The target is an RNA-binding S4 domain-containing protein from Alphaproteobacteria.

Target sequence: MRLDKWLWHARFFKTRSLATRYIEKSRCRIDGRVVDKAHATVAPGMVLTFALGPKVRVVRVVALGERRGPAPEARSLYEEIEPR

Starting nanobody, numbered sequentially rather than by an antibody scheme: EVQLVESGGGLVQAGGSLRLSCAASGSISNIVVMGWYRQAPGKQRVVVASIFSDGGTEYSNSVKGRFTISRDNAKNTVYLQMNSLKPEDTAVYYCWLAKRGSPAYWGQGTQVTVSS

Predicted starting complex, target first:
Amino acid sequence: MRLDKWLWHARFFKTRSLATRYIEKSRCRIDGRVVDKAHATVAPGMVLTFALGPKVRVVRVVALGERRGPAPEARSLYEEIEPR
Amino acid sequence: EVQLVESGGGLVQAGGSLRLSCAASGSISNIVVMGWYRQAPGKQRVVVASIFSDGGTEYSNSVKGRFTISRDNAKNTVYLQMNSLKPEDTAVYYCWLAKRGSPAYWGQGTQVTVSS
């Protein structure tokens, strides 16, 4: 799945256009490598890193999703990597 | 199957410096990010600094300009150089890493105490 689409499915961005613009600023990493192409491929098990606001977020892709669903469904698409 | 061993913590006066080390061993292929979190008493663990497989680094705003994260790939060791330390930097510092397709791994933590 395209990175811009997945970020939109997972509700990190309100629109795909915002996701595309963010990616093109070279602020996103897939598996630790900077990406600047909105069509970069996302698959389950990949680790995404991006800054939204004051925090750097590190998430593992769990699922791609069939659609941009409500917030609980969107949260099921990824797991945030955090200390317990 | 990944082991992380931190070292370099201790007691230091405000304005001082410390260098933390974290050695990774075991199944260490496919590491995508390594870094440091810290936890002050009664607070949640928060990110301090991260270093990525492409060599890029990220810092929390509270430590930017004072702390430097680096990695020696030959030794699979990450370092945190902490300068201009403040009492609010007092915490247990945890090394961590993430691999593709696995949960995160955590070290046991090392205490850093900054006295005024």

All structures and binding outcomes here are predicted by computation, and none has been measured.

## Step 1: A104P

A104P is predicted to diminish binding. The binder's A104, in CDR3, rests against target I81, whereas the proline variant cannot be placed reliably on the target. Proline restricts the backbone and removes an amide hydrogen, which may disturb the loop.

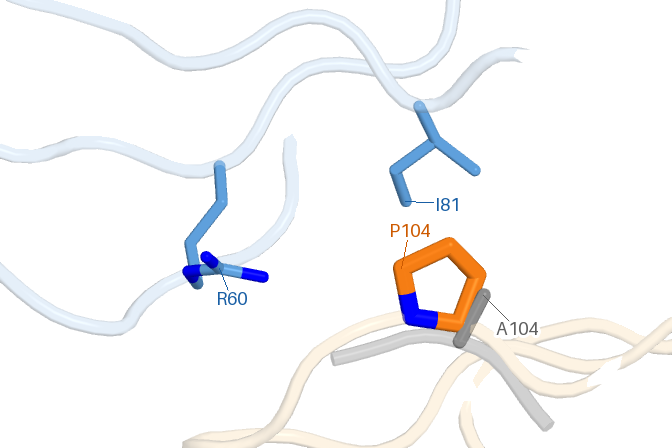
A104P beside target R60 and I81, with the old side chain gray, the new one orange and target residues blue. Here and below, any dashes link polar atoms that lie close in one sampled model; a bond that most other predictions lack is treated as absent in the text.

## Step 2: V32Y/D54P

V32Y/D54P comes out far behind in the prediction. In the incumbent, V32 of CDR1 contacts target D31 and V47, while D54 of CDR2 forms a salt bridge with target R29 and hydrogen-bonds to the backbone of G32 and V34. The variant has no dependable binding mode. Crowding by tyrosine or loss of the aspartate's bonds could each be responsible.

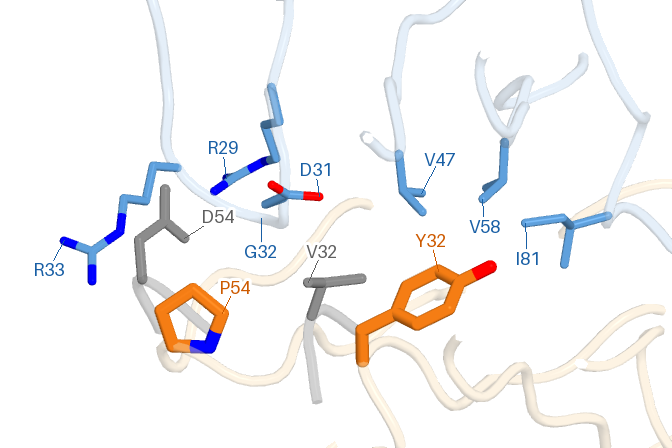
V32Y/D54P near target R29, D31, G32, R33 and V47.

## Step 3: R100H/A104V

The R100H/A104V variant is predicted to bind more weakly. The binder's R100, in CDR3, pairs with target D31 and touches M46, but the variant's position is uncertain. Shorter and mostly uncharged, histidine probably cannot replace that salt bridge, although the added bulk at 104 may also matter.

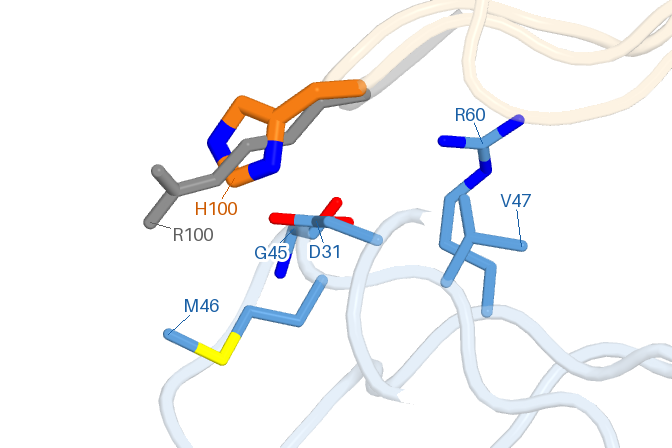
R100H near target D31 and M46.

## Step 4: A98L/G101D

A98L/G101D is predicted to boost binding. In CDR3, A98 only grazes target I81, whereas leucine lies against both V47 and I81. D101 loses the glycine's backbone hydrogen bond to target G45 and only brushes G45 and R60. Elsewhere, binder S53 gains a hydrogen bond to the backbone of target G32. Fuller hydrophobic packing is a plausible explanation, though neither edit is isolated. The variant becomes the incumbent.

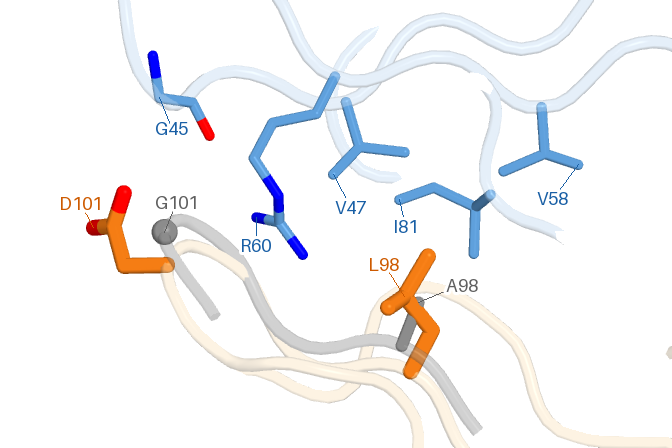
A98L/G101D near target G45, V47, R60 and I81.

## Step 5: F52Y/S102A

The prediction for F52Y/S102A is neutral. Tyrosine in CDR2 meets target R29, G32 and T49 just as phenylalanine does. Position 102 of CDR3 hydrogen-bonds to target R60 through its own backbone, so the serine hydroxyl appears dispensable. The incumbent is retained.

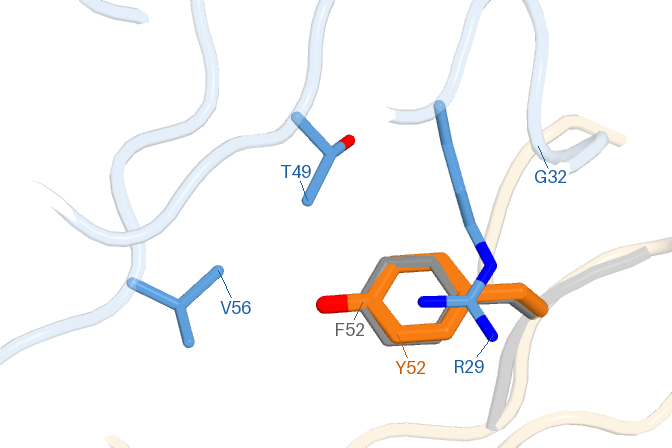
F52Y beside target R29, G32 and T49.

## Step 6: D54G/D101V

D54G/D101V is predicted to be strongly deleterious, and no reliable complex emerges. Glycine removes the carboxylate that pairs with target R29, while the binder's D101 has only marginal contacts to lose. This points toward position 54, although valine could also distort CDR3.

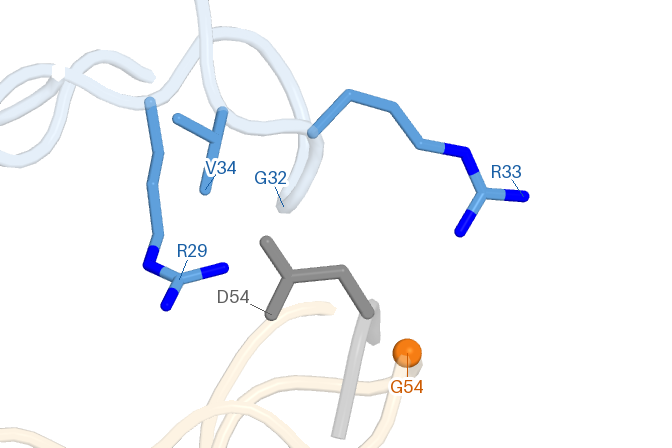
D54G near target R29, G32, R33 and V34.

## Step 7: D54E/S102G

With D54E/S102G, predicted binding is much weaker, and the arrangement of the chains is unresolved. Glutamate keeps the charge but is one carbon longer, which may misalign the bonds to target R29 and V34. Glycine may also loosen the binder backbone that engages target R60.

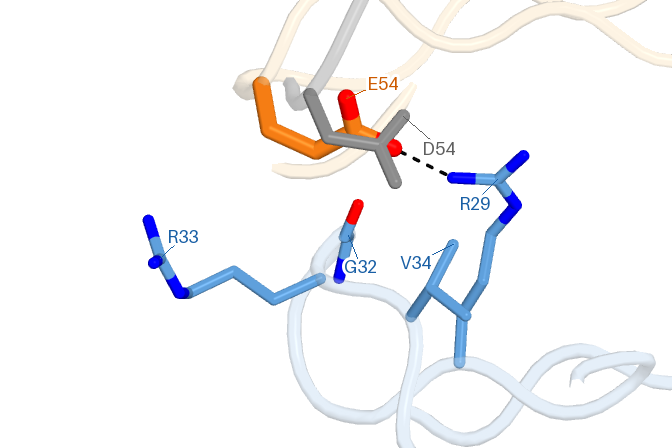
D54E near target R29, G32, R33 and V34.

## Step 8: R100D

R100D alone falls far behind in the prediction. The incumbent's arginine forms a salt bridge with target D31, and the variant finds no convincing placement. Charge reversal would set two carboxylates near each other, suggesting that this site needs a positive partner.

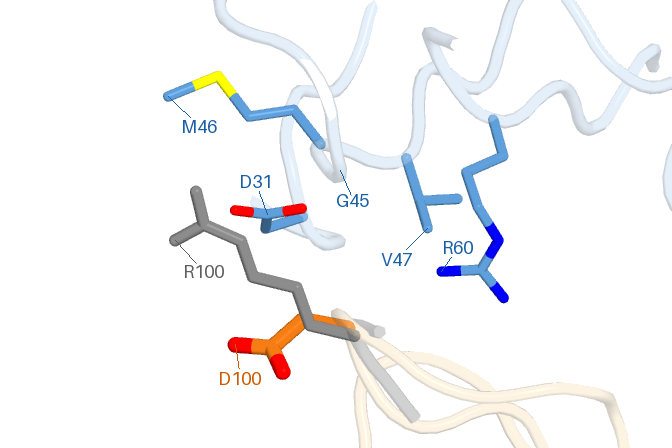
R100D overlaid on the earlier design's pose, near target D31 and M46.

## Step 9: D54L/A104F

D54L/A104F is predicted to diminish binding sharply, leaving the complex poorly defined. Leucine resembles aspartate in shape but cannot pair with target R29 or form side-chain hydrogen bonds. Phenylalanine adds a large ring where the binder's A104 now only skims target I81. Either change could account for the loss.

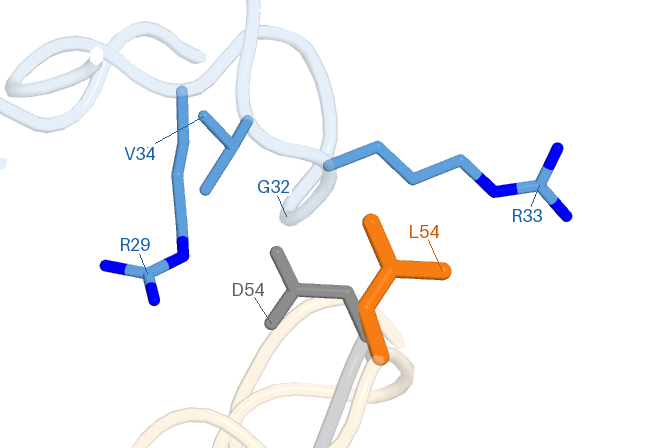
D54L overlaid on the earlier design's pose, near target R29, G32, R33 and V34.

## Step 10: F52L/S53N

F52L/S53N is predicted to bind far more weakly, with no trustworthy orientation. The edits remove the flat ring that covers target R29, G32 and T49 and enlarge the serine that hydrogen-bonds to the backbone of target D31 and G32. This closely fitted stretch of CDR2 may be sensitive to both.

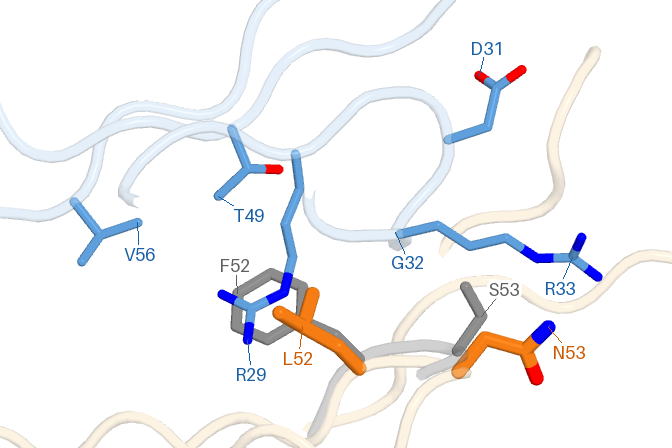
F52L/S53N overlaid on the earlier design's pose, near target R29, D31, G32 and T49.

## Step 11: S53A

S53A is predicted to be beneficial. The serine's hydrogen bonds to the backbone of target D31 and G32 disappear, but alanine forms a backbone-to-backbone bond with G32 and sits against G32 and R33. A small side chain may let the two backbones fit together better, outweighing the lost hydroxyl. S53A is carried forward into the new incumbent.

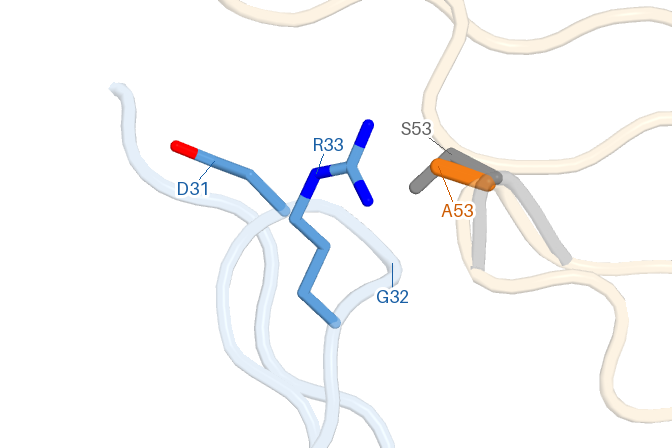
S53A beside target D31, G32 and R33.

## Step 12: F52Q

F52Q lowers predicted binding substantially. Glutamine still contacts target R29, G32 and T49 and adds a hydrogen bond to T49. Elsewhere, binder Y37 gains a hydrogen bond to the backbone of target I81, binder V47 meets target V56, and binder E58 pairs with target R29, while binder A53 loses contact with target R33. These contacts do not explain the decline. A flexible amide may simply cover this surface less well than an aromatic ring.

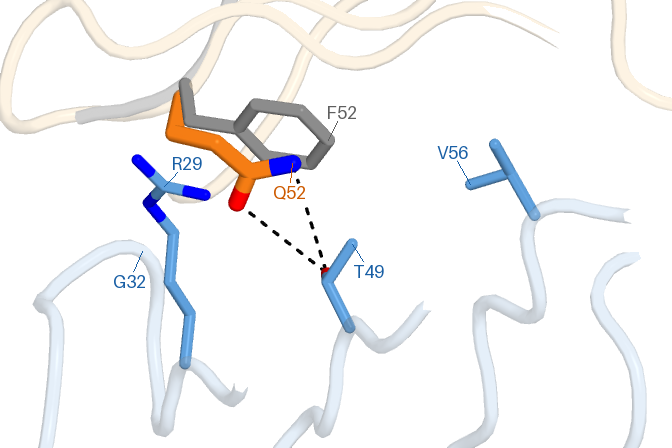
F52Q beside target R29, G32, T49 and V56.

## Step 13: F52Y

On its own, F52Y comes out level with the incumbent in the prediction. The ring keeps its contacts with target R29, G32 and T49, though binder E58 no longer touches target V56. The ring seems to matter and the hydroxyl to add little, and F52 stays.

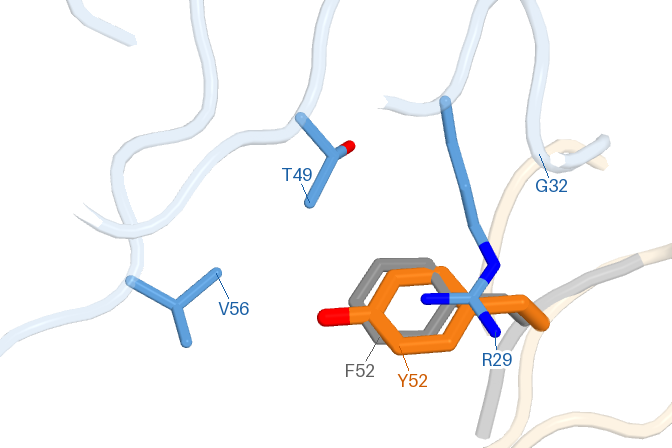
F52Y beside target R29, G32, T49 and V56.

## Step 14: D54T

D54T is predicted to be highly deleterious, and the variant cannot be positioned with confidence. Threonine can hydrogen-bond but cannot form the salt bridge with target R29. This isolated edit, together with the earlier paired ones, suggests that both the charge and the geometry of aspartate matter.

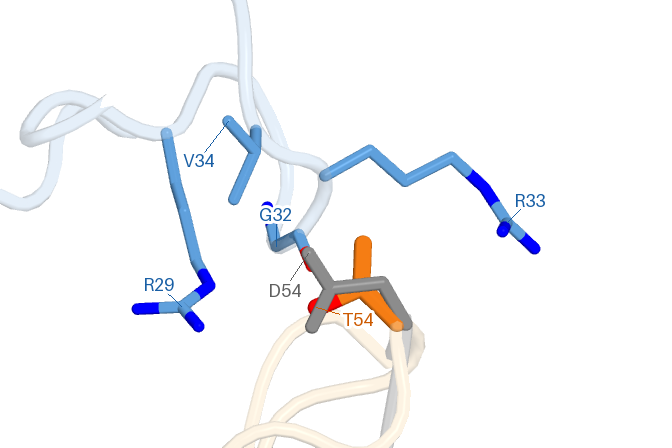
D54T overlaid on the earlier design's pose, near target R29, G32, R33 and V34.

## Step 15: V32A/V33I

V32A/V33I is predicted to bind more tightly. In CDR1, alanine preserves the contacts with target D31 and V47, and isoleucine reaches target V58, where the binder's V33 had no consistent contact. Binder D101 also gains a backbone hydrogen bond to target G45. Less bulk at 32 and more at 33 may improve the fit, but their contributions are not separated. Both edits join the incumbent.

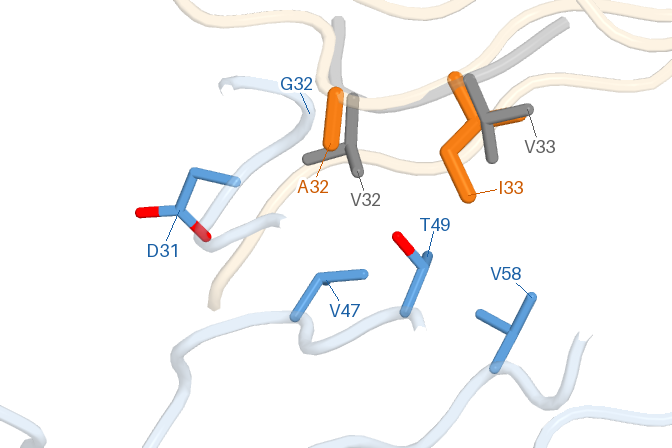
V32A/V33I near target D31, V47 and V58.

## Step 16: I33S/K99W

I33S/K99W comes out far behind the incumbent in the prediction. Serine retains only a faint contact with target V58. In CDR3, K99 just brushes target V47 and R60, while W99 hydrogen-bonds to R60 through its backbone. Lost hydrophobic packing at 33 is a plausible cause, though the bulky tryptophan may contribute.

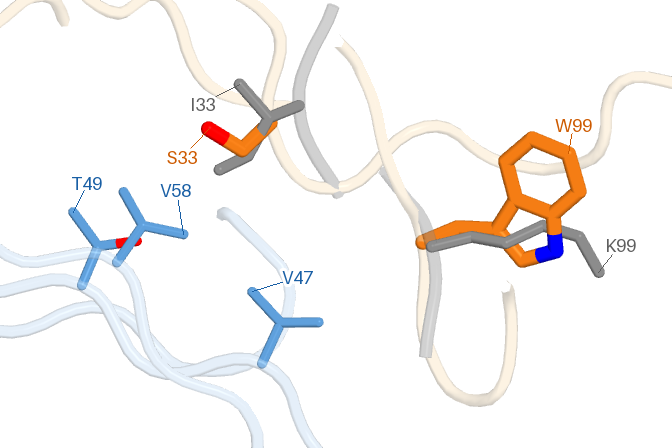
I33S/K99W near target V47, T49 and V58.

## Step 17: L98W/D101Y

L98W/D101Y is predicted to weaken binding greatly and yields no reliable model of the complex. In the incumbent, L98 fits against target V47 and I81, and the backbone of binder D101 bonds to target G45. Large rings may overfill these sites or reshape CDR3, and neither edit can be singled out.

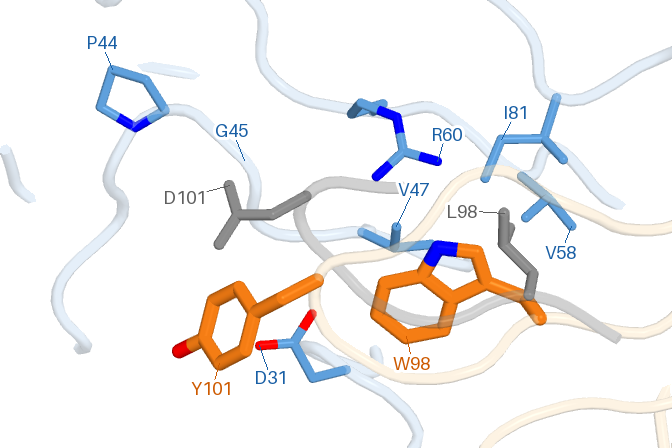
L98W/D101Y near target G45, V47, R60 and I81.

## Final design

The best design carries V32A/V33I/S53A/A98L/G101D. It comes out far ahead of the starting nanobody in the prediction, and its modelled interface is moderately confident.

Final sequence: EVQLVESGGGLVQAGGSLRLSCAASGSISNIAIMGWYRQAPGKQRVVVASIFADGGTEYSNSVKGRFTISRDNAKNTVYLQMNSLKPEDTAVYYCWLLKRDSPAYWGQGTQVTVSS

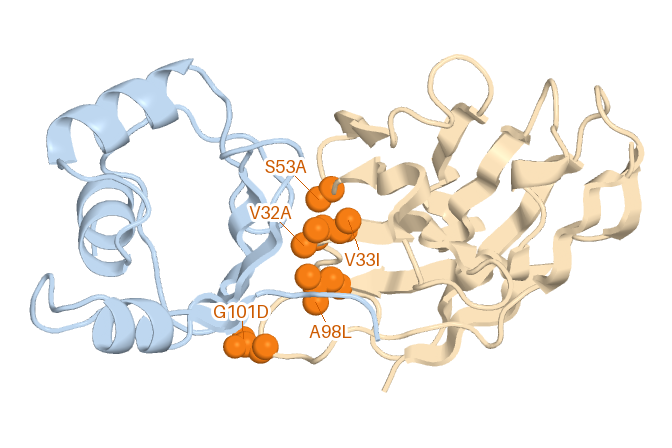
The final complex, with the target pale blue, the binder pale orange and the side chains that differ from the start shown as orange spheres.

## What the predictions favor

The predictions favor a binder that holds the target's R29–V34 loop with complementary charges: aspartate at binder position 54 for target R29, and arginine at 100 for target D31. Between these, they favor phenylalanine or tyrosine at 52 against target R29, G32 and T49, and a small alanine at 53 against target G32 and R33.

Target V47, V58 and I81 appear to suit aliphatic side chains, supplied by binder A32, I33 and L98, although these arrive only in paired edits. The backbone at binder positions 101 and 102 bonds to target G45 and R60, while framework residues Y37, R45 and W106 rest against target P83.

The predictions argue against replacing the binder's D54, removing the positive charge at 100, giving up the ring at 52 or placing proline at 104. More tentatively, since the evidence comes from paired edits, they disfavor serine at 33, asparagine at 53 and large aromatic residues at 32, 98, 99, 101 and 104.